Side-chain changes in a minibinder against a halobacterial output domain

The site on this target, a halobacterial output domain-containing protein from Haloferacales, posed a mixed chemical problem. A binder had to pair with the backbone of an exposed strand, cover nonpolar side chains on the neighbouring helix, and accommodate the acidic, basic and hydroxyl groups around them.

Target sequence: MRNSQSRPIGDDECVSDAVMEAVAAASEQSPMALPPLGDSVDMEFVDQLFVPSTTIRSIRFSYAGHDIVLARDQIRVH

Starting binder (74 residues): SYFIVEYPGKDPEKYLESAKRFVDMYKTMGLSELQRRYFFSALRGLRKAVEEVYRENPSPEAKEALELIDAILN

All structures and binding effects were computed from a model of the interface, and none was measured. In the starting complex, the binder's first strand ran along target R57–R60, its first helix met target V51–T55, and its second helix lay over target V41, D42 and F45. Each candidate was made from, and compared with, the best design so far, called the reference.

Candidate 1. P8→E, in the loop after the binder's first strand, greatly increased predicted affinity. Proline had rested against target R57; glutamate kept that contact and added a backbone hydrogen bond with target T55. Proline has no backbone NH, so replacing it plausibly extended the strand pairing, while the acid complemented the arginine. E8 was carried forward.

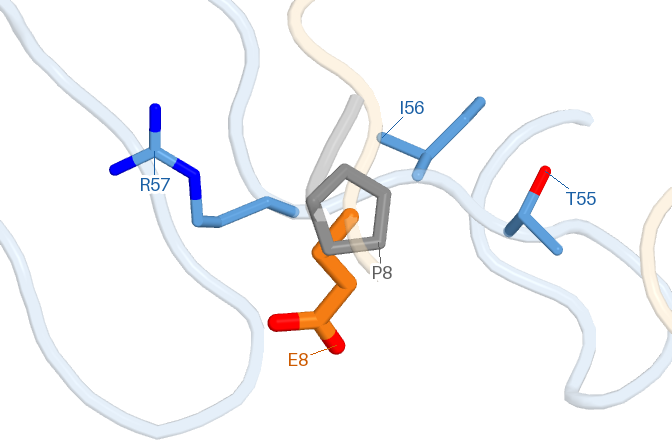
P8→E beside target T55, I56 and R57, with the old side chain gray, the new one orange and target residues blue. In every panel, a dashed line is a polar contact in that particular model; only those that persist from model to model count as bonds in the text.

Candidate 2. Y7→Q, in the first strand, had essentially no predicted effect. Tyrosine had lain against target T55 and I56. Glutamine still touched I56 and hydrogen-bonded to T55, perhaps offsetting the loss of the ring. The reference kept Y7.

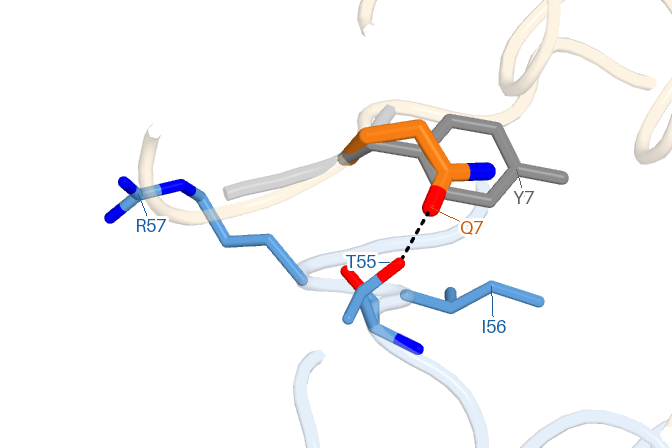
Y7→Q near target T55, I56 and R57.

Candidate 3. With Y7→F, the design performed about as well as the reference in silico and was not adopted. Phenylalanine preserved the contacts with target T55 and I56, suggesting that the tyrosine hydroxyl contributed little.

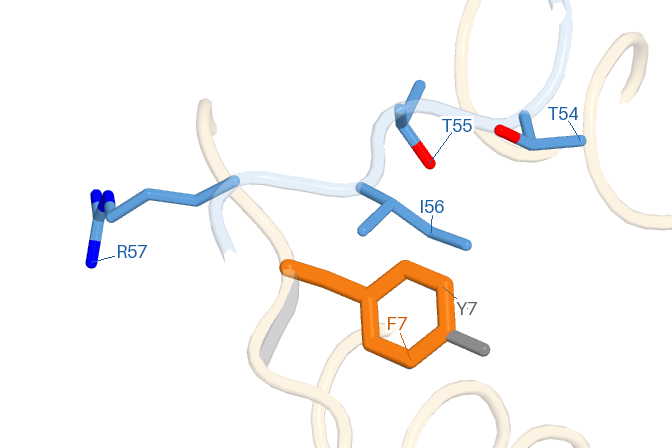
Y7→F alongside target T54–R57.

Candidate 4. I4→E and E8→P together gave a far poorer predicted binder and were discarded. Binder position 4 kept its backbone bond with target R60, but the restored proline lost the one with T55. Undoing the change from candidate 1 could have accounted for the decline, leaving the effect of E4 unresolved.

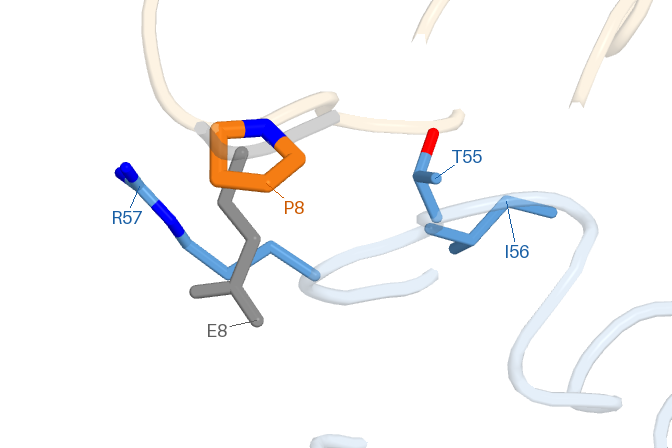
E8→P next to target T55, I56 and R57.

Candidate 5. S18→T, in the first helix, improved the modelled interface. Threonine retained serine's contact with target T54 and its hydrogen bond to the T55 backbone, but lost bonds to the S53 backbone and T55 side chain. Binder E8 gained a bond to T55. The added methyl may have fitted this loop more snugly, although the contacts did not clearly explain the gain. T18 joined the reference.

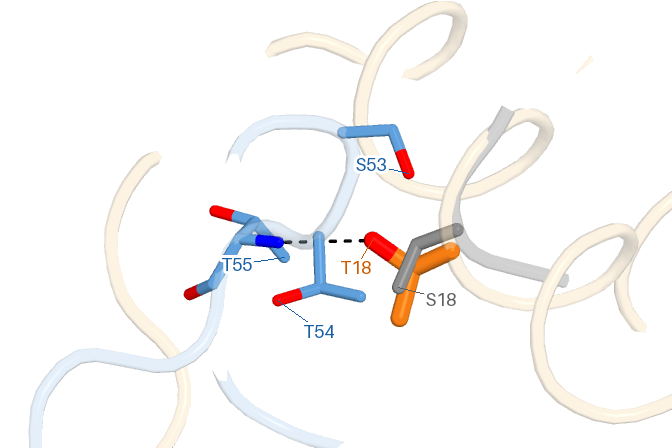
S18→T facing target S53, T54 and T55.

Candidate 6. F39→Y, in the second helix, left predicted affinity about level. Either ring lay against target F45, and the added hydroxyl found no partner on the target. F39 was retained.

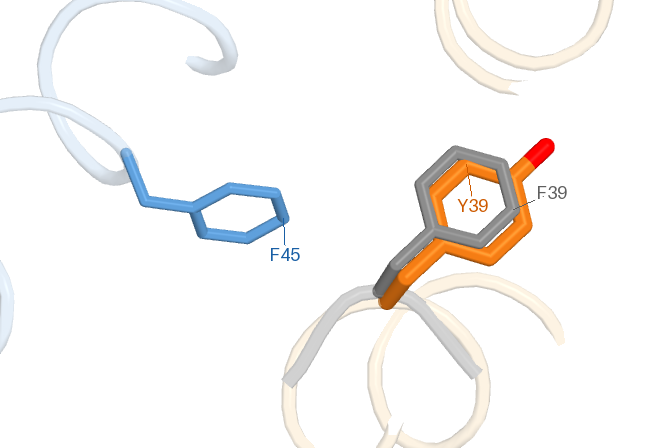
F39→Y with target F45.

Candidate 7. The predicted effect of K14→V, in the first helix, was negative. Lysine had only grazed target S53 and T55, whereas valine made firmer contact with T55, so the contacts did not explain the decline. Valine's low helix propensity may have contributed. K14 stayed.

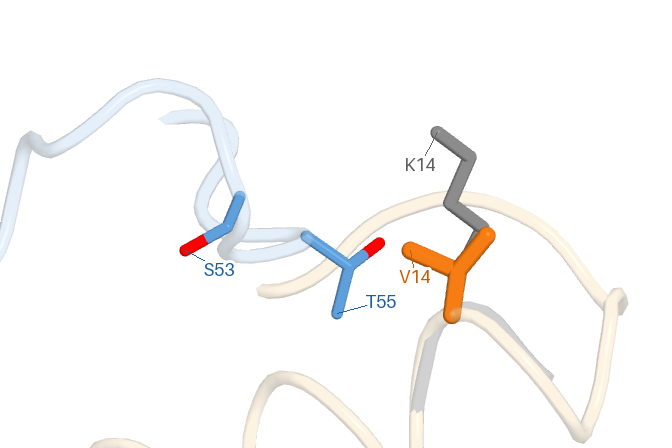
K14→V near target S53 and T55.

Candidate 8. Y15→L, one position along, neither outperformed nor underperformed the reference in silico and was set aside. Leucine gave up most of tyrosine's contact with target T55, while binder V5 and F22 gained contacts with target I59 and I56. The ring appeared dispensable.

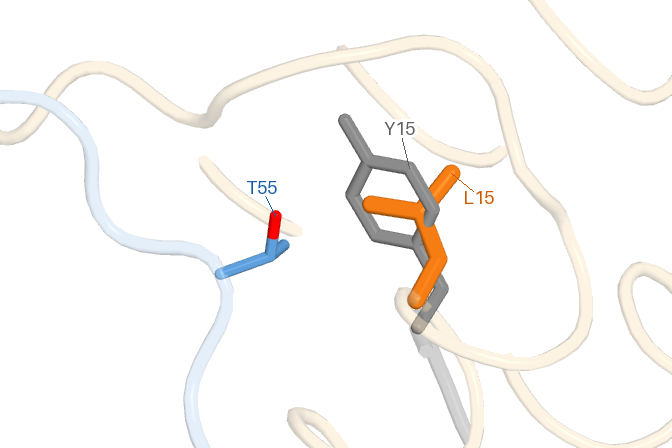
Y15→L beside target T55.

Candidate 9. When Y2→H was combined with Y7→L, the modelled interface deteriorated sharply. Y2, in the binder's N-terminal loop, had covered target R60, F61 and S62 and hydrogen-bonded to D67; the shorter histidine merely brushed R60 and F61. L7 still touched target T55 and I56, although binder E8 lost a salt bridge with R57 as E6 gained one. The contacts pointed toward position 2, but neither change was tested alone, and neither was kept.

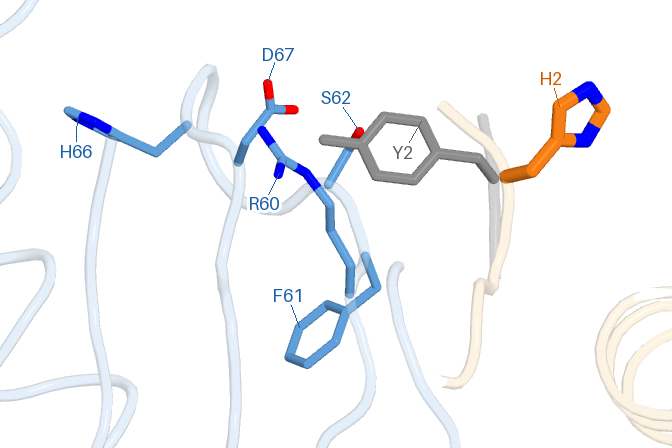
Y2→H near target R60, F61, S62, H66 and D67.

Candidate 10. Y7→Q, now made with T18 present, decreased predicted affinity greatly. Glutamine again hydrogen-bonded to target T55, but this time lost the contact with I56. Binder E8 also lost a bond to T55, and L31 and Y38 lost contacts with target F45 and D42. The contrast with candidate 2 suggested that glutamine was tolerated only while it still reached I56, or that its effect depended on position 18. Y7 remained.

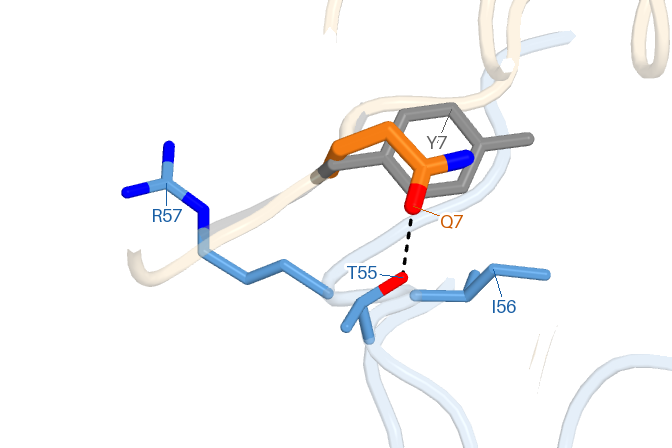
Y7→Q with target T55, I56 and R57.

Candidate 11. T18→Y underperformed by a wide margin in silico and was rejected. Tyrosine hydrogen-bonded to target T54 and the L49 backbone and reached I56, but gave up threonine's bond to the T55 backbone. Binder E8 lost a bond to T55, and R21 its contact with T54. The ring was probably too bulky to preserve the fit that the smaller hydroxyl side chains allowed.

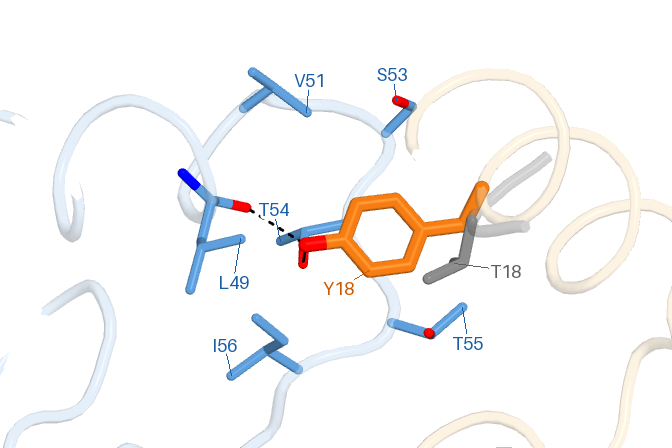
T18→Y among target L49, V51 and S53–I56.

Candidate 12. F3→A, in the N-terminal loop, produced a much poorer predicted binder. Phenylalanine had nestled among target V41, F45, V46, L49 and I59, while alanine made only glancing contact with I59–F61. Binder Y2 also lost its packing against R60–S62. F3, which was retained, therefore appeared both to fill a hydrophobic pocket and to position its neighbour.

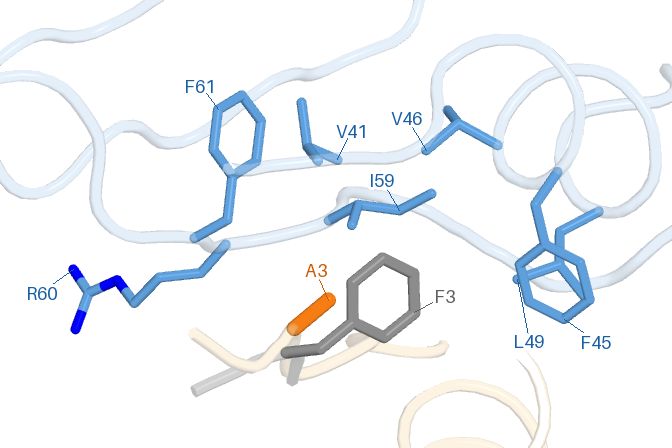
F3→A amid target V41, F45, V46, L49, I59, R60 and F61.

Candidate 13. Predicted affinity decreased with R21→S, in the first helix. Arginine had hydrogen-bonded to the side chain and backbone of target Q48 and lain along V51 and T54. Serine, presumably too short, lost those bonds and scarcely reached V51 or T54. The reference kept R21.

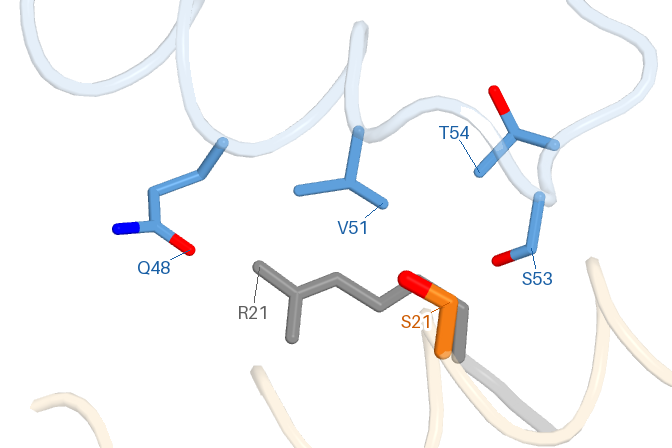
R21→S opposite target Q48, V51, S53 and T54.

Candidate 14. Q35→R and Y38→Q, both in the second helix, together outperformed the reference in silico. Q35 had hydrogen-bonded to target D42; arginine formed salt bridges with D42 and E44. Q38 traded tyrosine's packing against V41 and D42 for hydrogen bonds to the S40 and D42 backbone. Both positions still touched F45, and binder E6 gained a salt bridge with target R57. Better polar complementarity at the acidic edge was a likely explanation, but neither change could be credited separately. Both were carried forward.

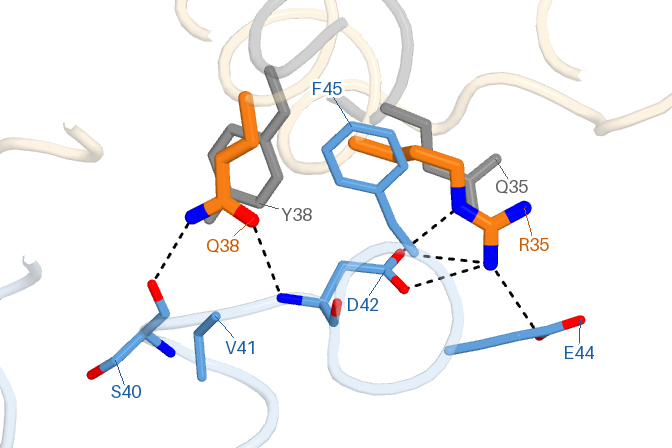
Q35→R and Y38→Q with target S40, V41, D42, E44 and F45.

Candidate 15. The joint predicted effect of Y7→F and Y15→E was neutral. F7 preserved the contact with target I56, and E15 added a hydrogen bond to T55 while remaining against it. Binder E8 lost its salt bridge with R57, which may have offset the new bond. The reference was unchanged.

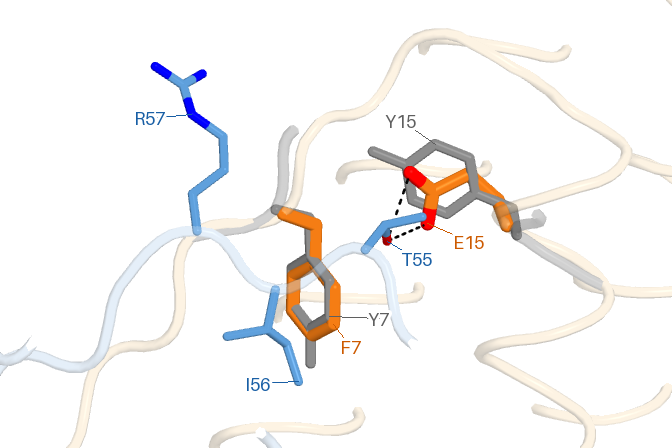
Y7→F and Y15→E beside target T55, I56 and R57.

Candidate 16. With K14→Y and L46→F, in the first and second helices respectively, the modelled interface deteriorated. As before, position 14 only skimmed target S53 and T55, and position 46 only T55. Binder T18 lost a hydrogen bond to T55, while E8 and K10 gained contact with it. The larger rings may have disturbed the binder's own packing, but the contacts identified no clear cause. Both changes were dropped.

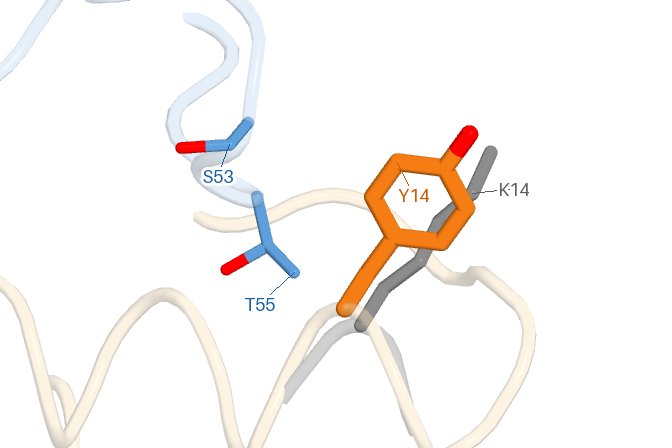
K14→Y near target S53 and T55.

Candidate 17. F39→M made no appreciable difference to predicted affinity and was not retained. Methionine lay against target F45 as the ring had, and binder F22 also came into contact with F45. Nonpolar bulk appeared sufficient here.

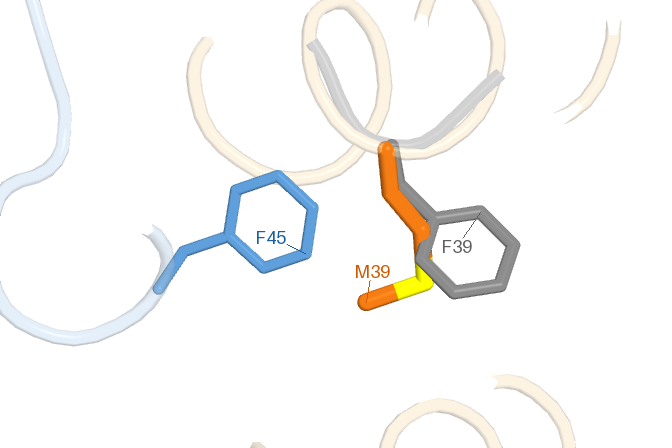
F39→M next to target F45.

The best design overall was candidate 14, which carried P8→E, S18→T, Q35→R and Y38→Q. It was a far better predicted binder than the starting design, and its interface was modelled with confidence.

Final binder: SYFIVEYEGKDPEKYLETAKRFVDMYKTMGLSELRRRQFFSALRGLRKAVEEVYRENPSPEAKEALELIDAILN

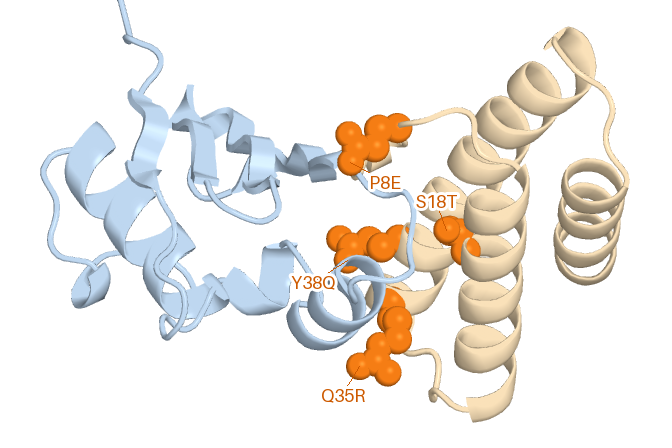
The whole final complex, with the target pale blue, the binder pale orange and the side chains that differ from the start as orange spheres.

The predictions favored a binder strand paired with the backbone of target T55–R60, with glutamate at position 8 beside R57. They favored a large hydrophobic side chain at position 3 for the pocket between target helix and strand, a ring at 7 against I56 and, less certainly, tyrosine at 2 reaching D67. The target's T54–T55 loop was best matched by a small hydroxyl side chain at 18, preferably threonine, and Q48 by a long hydrogen-bond donor at 21. At the acidic D42–E44 edge, the favored combination was R35 with Q38. Position 15 tolerated varied chemistry, and 39 accepted each bulky side chain tried against F45. The predictions argued against proline at 8, truncation at 3 or 21, a bulky ring at 18, valine at 14, and glutamine at 7 once T18 was present.